Designing a minibinder against a PemK/MazF family toxin

Our target was a type II toxin-antitoxin system PemK/MazF family toxin.

Target sequence: MTSSLPRPDQITQGQIVWLSMDPTQGREQAKHRPHLVLSLPPTHRATHILTGVPLTSTDRGWPMHVQWSPGSFAMCEQVRSFAYQRITKVEPDVHDVSAILRTVDMLWGRGTP

Starting binder: SFEERREFFRKMLEAMAKEGGSSLTEAEIDRAAERIAELLRAGDRERAKAELRRLLERAGALSPEEIDQMIGGIDNLLSQ

Co-folded model of the target and the binder:
């Protein structure tokens, strides 16, 4: 039997995970939204919580919307934590998130604001 | 550095104010960016967040929900 999703400690920084938006108000969250993972496996193992930035195809020209791939932007101002259990899909590739991490650090600092 | 962070916030607020059609002046944006950078340098994250929220509300480019997510999301990363 193949596993459906990697274990929390098998998901690393730079992977794309898809999670359902939390439609607490019943909004048309018919779409899963991809996030680039910024947190690290030890934290995932210990807490079952990941941190990532949502991705969009919309180029608004804002300095905190970092283009990480042609036609795709990481909305660094919307960095968020989410439970492992919300993940519906994990893409295997690991992407370079160094520009995203620098931008998040610029906003508030990763270790200290 | 302080100067890099100040300039980053200045550019961010300027872009958002233009998109939102805000009456925020260049001088108001400059002062806010400096104040936010100063508060962050001093470790006063809560006051920095409050100042940024006030400016984002006036800039008009983000909905109240988007502002809440921005302010709250950064804290979540740091708490993990």
């Amino acid at each position: 039997m193949t596993s459906s999703l990697p274990r929390p400690d098998q998901i690393t920084q730079g992977q794309i995970v898809w999670l359902s938006m939390d439609p607490t108000q019943g909004r048309e969250q018919a779409k899963h939204r991809p996030h680039l993972v910024l947190s690290l496996p030890p934290t995932h193992r210990a807490t079952h919580i990941l941190t990532g930035v949502p991705l969009t195809s919309t180029d608004r020209g804002w300095p905190m919307h970092v283009q990480w791939s042609p036609g795709s932007f990481a909305m660094c101002e919307q960095v968020r934590s989410f439970a492992y259990q919300r993940i519906t899909k994990v893409e295997p590739d690991v992407h370079d998130v160094s520009a995203i991490l620098r931008t998040v650090d610029m906003l508030w600092g990763r270790g200290t604001p | 550095s302080f100067e890099e962070r100040r300039e980053f916030f200045r550019k961010m607020l300027e872009a958002m104010a233009k998109e939102g059609g805000s009456s925020l002046t260049e001088a108001e944006i400059d002062r806010a960016a400096e104040r936010i950078a100063e508060l962050l340098r001093a470790g006063d994250r809560e006051r920095a967040k409050a100042e940024l929220r006030r400016l984002l509300e006036r800039a008009g480019a983000l909905s109240p929900e988007e502002i809440d997510q921005m302010i709250g999301g950064i804290d979540n990363l740091l708490s993990q």

All structures and binding effects here were predicted rather than measured, and they could be mistaken.

1. We began with two swaps in the binder, F to Q at position 8 and L to A at position 78. This mutant was predicted to bind the target less tightly than the starting design. In helix 1, F8 had nestled among the target's P63, M64, T103, M106 and L107, while L78 in helix 4 had rested against the target's R110. The mutant could not be placed on the target with confidence, so there were no new contacts to read. A polar glutamine was plausibly a poor match for that greasy patch, though shortening L78 may also have mattered. We kept the starting design.

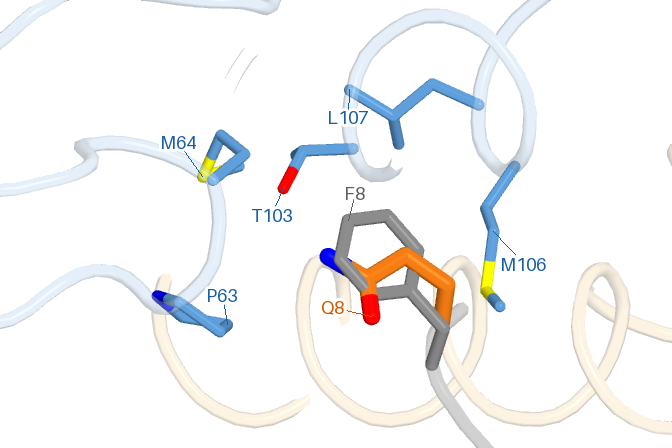
F to Q at position 8, with the old side chain in gray, the new one in orange, and the target's P63, M64, T103, M106 and L107 in blue. Dashes in these pictures mark polar contacts in a single prediction; only those that persist from model to model count as bonds in the text.

2. Next came F to W at position 8 and E to V at position 19, both in helix 1. With these swaps made, the binder was expected to bind worse. E19 had formed a salt bridge with the target's R60, and had both touched and hydrogen-bonded to the target's W62. Again no reliable pose emerged. Tryptophan may have been too bulky for the site F8 occupied, and a valine side chain could make neither of the glutamate's polar bonds. We dropped both swaps.

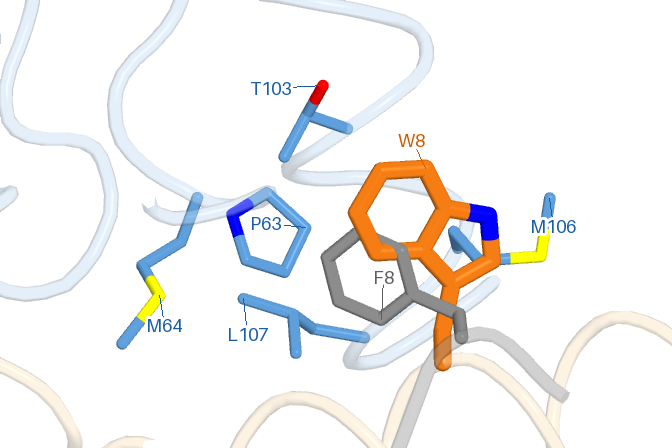
F to W at position 8, beside the target's P63, M64, T103, M106 and L107.

3. For E to M at position 19 with L to A at position 52, the predicted outcome against the starting design was a loss. M19 still lay against the target's W62, but the hydrogen bond and salt bridge were gone. In helix 3, A52 touched the target's W108 as leucine had, and the binder's F9 now reached that ring too. The cost could have come from the missing polar bonds or from alanine's thinner cover of W108. Neither swap stayed.

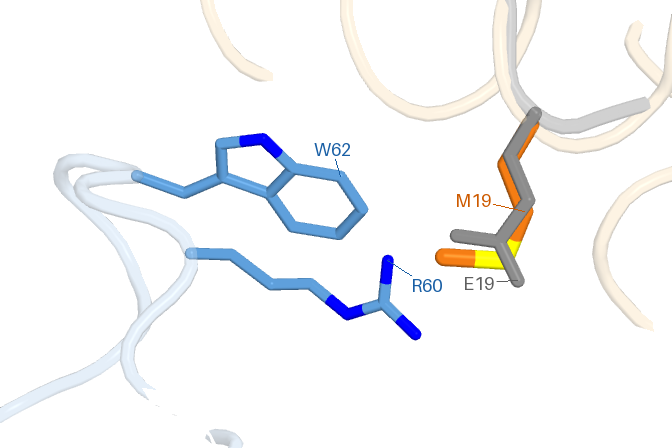
E to M at position 19 near the target's R60 and W62, with the old binder laid onto the new pose.

4. The mutant with E to S at position 19 and L to W at position 40 was predicted to bind about as well as the starting design. S19 gave up the salt bridge but kept the contact and hydrogen bond with the target's W62. In helix 2, W40 took over leucine's contact with the target's W108. Elsewhere the binder gained contacts with the target's W62, Q78 and R80 and lost a hydrogen bond to the backbone of the target's D105. Gains and losses may simply have cancelled, and we stayed with the starting design.

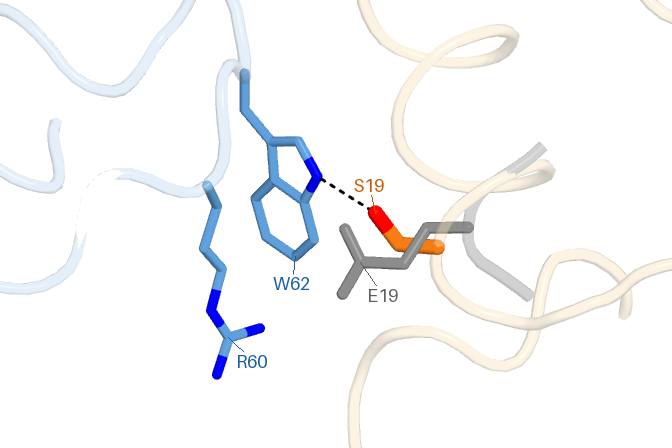
E to S at position 19, with the target's R60 and W62.

5. With L to I at position 40 and I to V at position 74, the binder was expected to bind about equally well. I40 left the target's W108 and only grazed its L107 and G109. In helix 4, the smaller V74 kept the target's W108 but no longer reached L107. Apparently this hydrophobic region tolerated modest reshaping, but neither swap was carried forward.

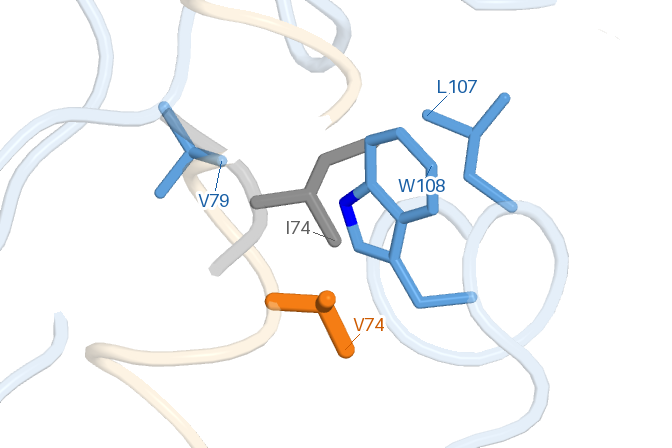
I to V at position 74, with the target's V79, L107 and W108.

6. For E to Y at position 66 with G to S at position 73, the computed outcome against the starting design was a gain. Both sat in helix 4, where E66 had lacked a steady partner and G73 had only brushed the target's V79. Now Y66 lay against the target's Q29, E77 and Q78 and hydrogen-bonded to E77, while S73 met the target's V79 and bonded to its backbone. Either new attachment could have helped, as could removing a negative charge near the target's E77. This mutant became the best design so far.

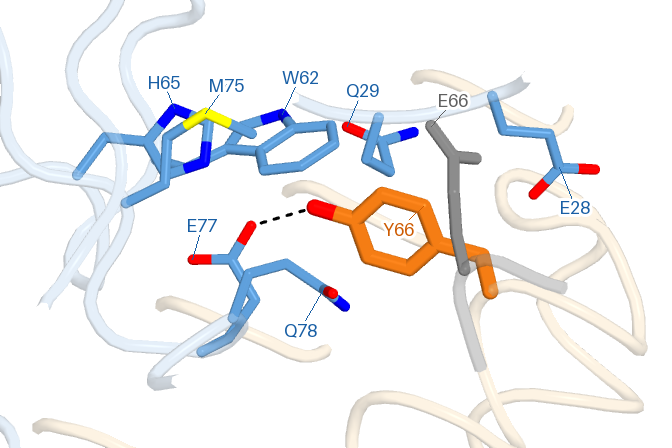
E to Y at position 66, among the target's E28, Q29, W62, H65, M75, E77 and Q78.

7. The mutant adding E to R at position 4 and F to Y at position 9 was predicted to bind more tightly than the best design so far. In helix 1, R4 leaned on the target's M106 just as glutamate had. Y9 kept the ring contact with the target's L107 and added a hydrogen bond to that residue's backbone. Farther off, the binder's Y66 reached the target's W62 and the binder's N76 bonded to the backbone of the target's V79, while the binder's M16 left the target's M64. The new hydroxyl offered a tempting explanation, but its effect could not be separated from the charge reversal at position 4. We carried both forward.

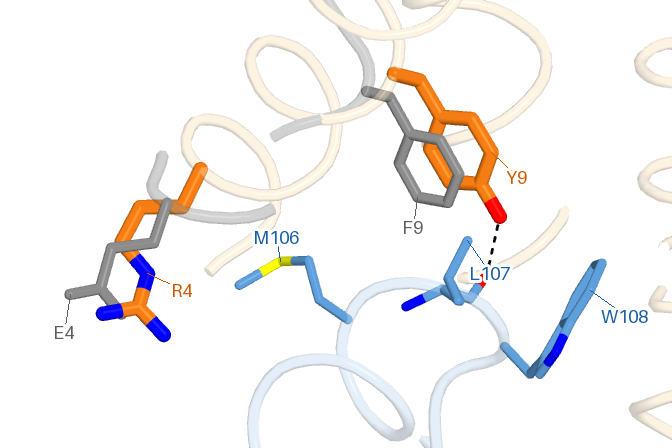
F to Y at position 9 and E to R at position 4, with the target's M106, L107 and W108.

8. With M to L at position 12 and Y to N at position 66, the binder was expected to bind far worse than the best design so far. L12, in helix 1, preserved methionine's contact with the target's M64. Y66, however, had spanned the target's E28, W62, M75, E77 and Q78, and N66 held none of them steadily. The binder's E19, S73 and N76 also lost hydrogen bonds, despite new contacts elsewhere. Asparagine was probably too short to stand in for the ring, although L12 was never tested alone. We discarded both.

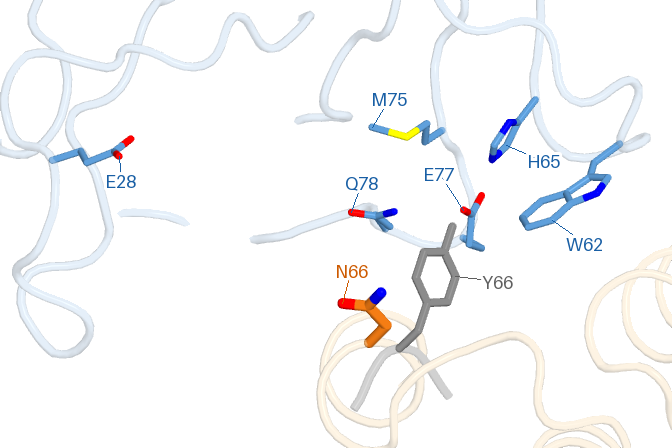
Y to N at position 66, with the target's E28, W62, H65, M75, E77 and Q78.

9. For K to S at position 49 with L to Q at position 52, both in helix 3, the predicted outcome against the best design so far was a large loss. Position 49 had no stable target contact before or after, and Q52 still met the target's W108. In the binder's helix 4, Y66 traded its contact with the target's W62 for a bond to Q78, and S73 and N76 lost bonds to the target's backbone. Perhaps a polar amide sat badly beside the tryptophan, or the pair unsettled the helical bundle. Neither was kept.

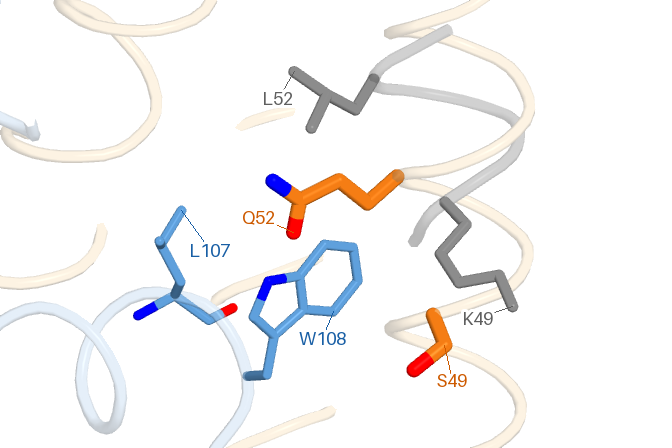
L to Q at position 52 and K to S at position 49, with the target's L107 and W108.

10. The mutant with A to L at position 37 and L to F at position 40, both in helix 2, was predicted to bind more tightly than the best design so far. By this stage L40 only skimmed the target's L107 and W108, whereas F40 settled against W108. The binder's R5 moved a backbone hydrogen bond from the target's D105 to L107, and the binder's M12 and M16 picked up the target's L107 and M64, respectively. The larger ring plausibly filled a gap. Position 37 had no steady target contact either way, but leucine may have supported the fold. Both swaps went forward.

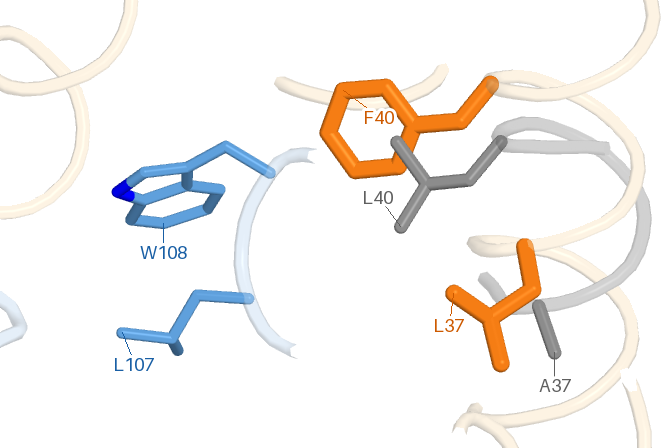
L to F at position 40 and A to L at position 37, with the target's L107 and W108.

11. With Y to F at position 9 and A to M at position 15, the binder was expected to bind far worse than the best design so far. No trustworthy pose was found. Phenylalanine lacked the hydroxyl for bonding to the backbone of the target's L107, and methionine may have crowded the target's W62 and P63, which A15 in helix 1 had only just reached. Since earlier designs had docked with F9, crowding was a reasonable but unproven suspicion. We kept Y9 and A15.

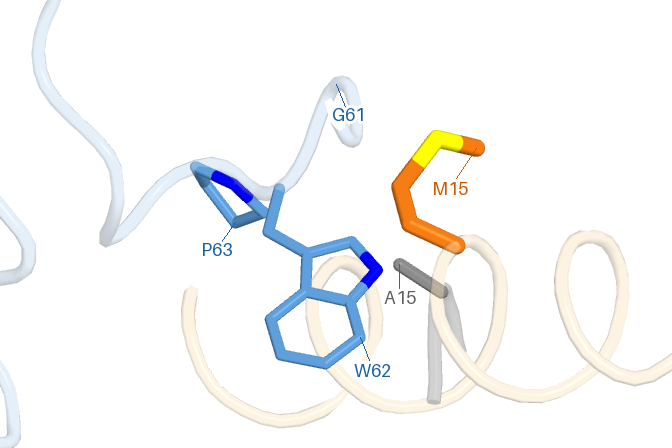
A to M at position 15, beside the target's G61, W62 and P63.

12. For L to Q at position 62 with M to I at position 70, the computed outcome against the best design so far was a large loss. Q62, in a binder loop, still touched the target's W62, and I70 in helix 4 still touched the target's E77 and W108, so the direct contacts explained little. Nearby, the binder's Y66 lost the target's M75, and the binder's N76 stopped resting on the target's V79 and R80. The polar glutamine or the branched isoleucine may have shifted helix 4. We set both aside.

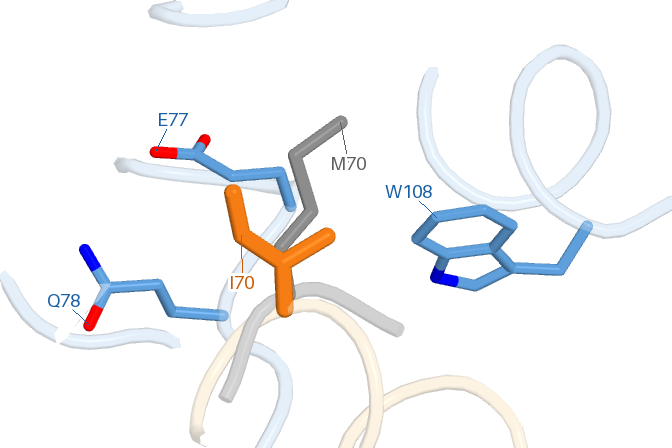
M to I at position 70, with the target's E77, Q78 and W108.

13. The mutant with Y to W at position 9 and Q to Y at position 69 was predicted to bind less tightly than the best design so far. W9 kept tyrosine's hold on the target's L107, adding a bond to the backbone of M106 and contact with W108. In helix 4, Y69 exchanged faint contacts with the target's E77, Q78 and R80 for contact with Q29. Yet the binder's Y66, S73 and N76 all lost interactions, so the bigger rings may have made their local gains at the expense of the wider fit. Neither was retained.

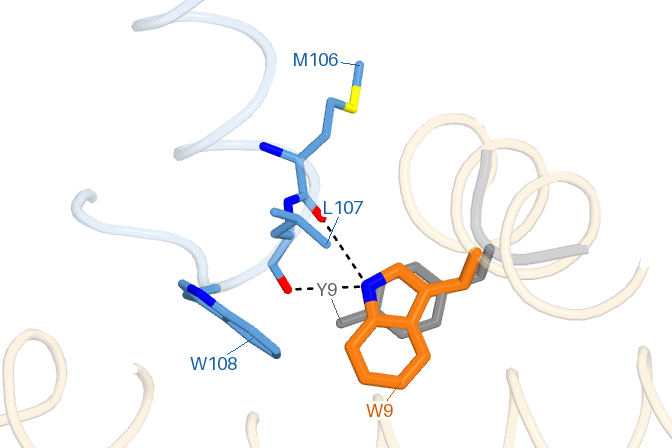
Y to W at position 9, with the target's M106, L107 and W108.

14. With L to F at position 52 and Y to F at position 66, the binder was expected to bind far worse than the best design so far. F66 kept only the target's Q78, losing W62, M75 and the hydrogen-bonded E77. F52 still met the target's W108, but the binder's F40 no longer did, and the binder's N76 let go of the target's V79. The tyrosine hydroxyl may have anchored its ring, and F52 may have displaced F40. Both swaps were dropped.

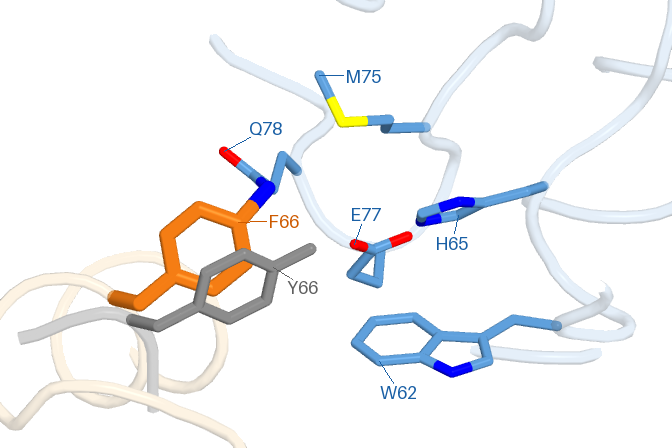
Y to F at position 66, with the target's W62, H65, M75, E77 and Q78.

15. For E to D at position 19 with Q to I at position 69, the predicted outcome against the best design so far was a loss. D19 kept the contact and hydrogen bond with the target's W62 but made no salt bridge to R60, presumably for lack of reach. I69 merely brushed the target's R80, and the binder's Y66, S73 and Q80 shed contacts. Because the earlier S19 mutant had held level without the bridge, that loss alone might not explain the result. We kept E19 and Q69.

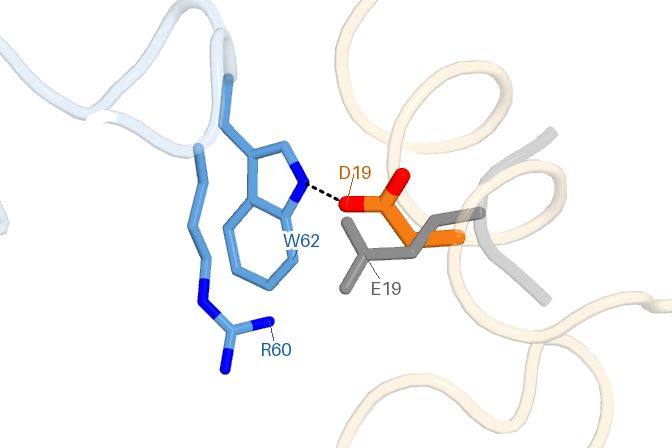
E to D at position 19, with the target's R60 and W62.

16. The mutant with F to L at position 8 and M to Y at position 12 was predicted to bind far less tightly than the best design so far. These helix 1 neighbours had shared the target's M64 and L107, and their replacements gave no dependable pose. Leucine may have underfilled the site while tyrosine overfilled the space next door. Neither swap was adopted.

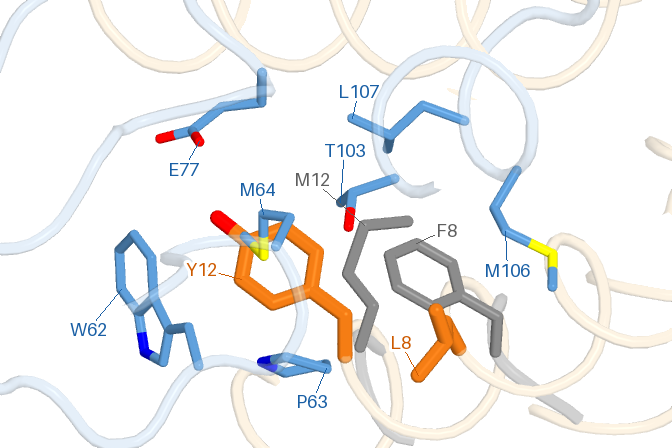
F to L at position 8 and M to Y at position 12, laid onto the earlier design's pose, with the target's W62, P63, M64, E77, T103, M106 and L107.

The best design overall was therefore mutant 10, which had a confidently modelled interface and was predicted to bind far better than the start. It carried E to R at position 4, F to Y at 9, A to L at 37, L to F at 40, E to Y at 66 and G to S at 73.

Final binder: SFERRREFYRKMLEAMAKEGGSSLTEAEIDRAAERILELFRAGDRERAKAELRRLLERAGALSPEYIDQMIGSIDNLLSQ

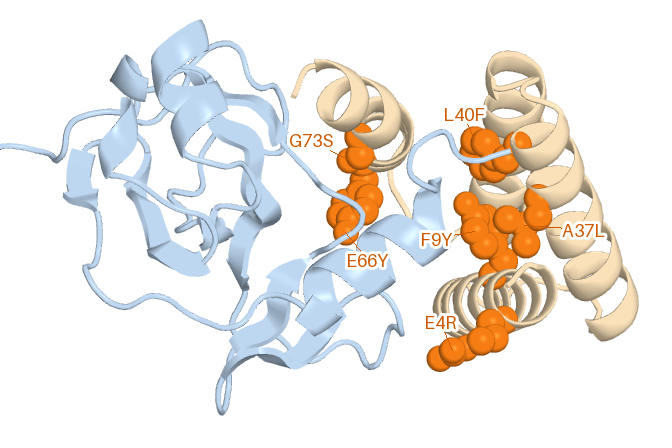
The whole final complex, with the target in pale blue, the binder in pale orange, and side chains that differ from the start as orange spheres.

So what did this target want? Since the swaps came in pairs, the lessons for single positions remained inferences. The predictions favored hydrophobic cover for the target's M64, M106 and L107, supplied by the binder's F8 and M12. Around the target's W108 they favored more nonpolar side chains: the binder's F40, L52, M70, I74 and L77. The target's W62 was met by the binder's M16 and L62, and by a glutamate at 19 long enough to reach the target's R60. They also favored hydroxyl-bearing side chains that combined close contact with a hydrogen bond: tyrosine at 9 for the backbone of the target's L107, tyrosine at 66 for its E77, and serine at 73 for the backbone of its E77 and V79.

The predictions went against mutants that replaced the binder's F8, Y9 or Y66, put glutamine at 52 or 62, resized L52, or added bulk at 15. Extra contacts at one spot did not ensure a predicted gain when helix 4 lost its own.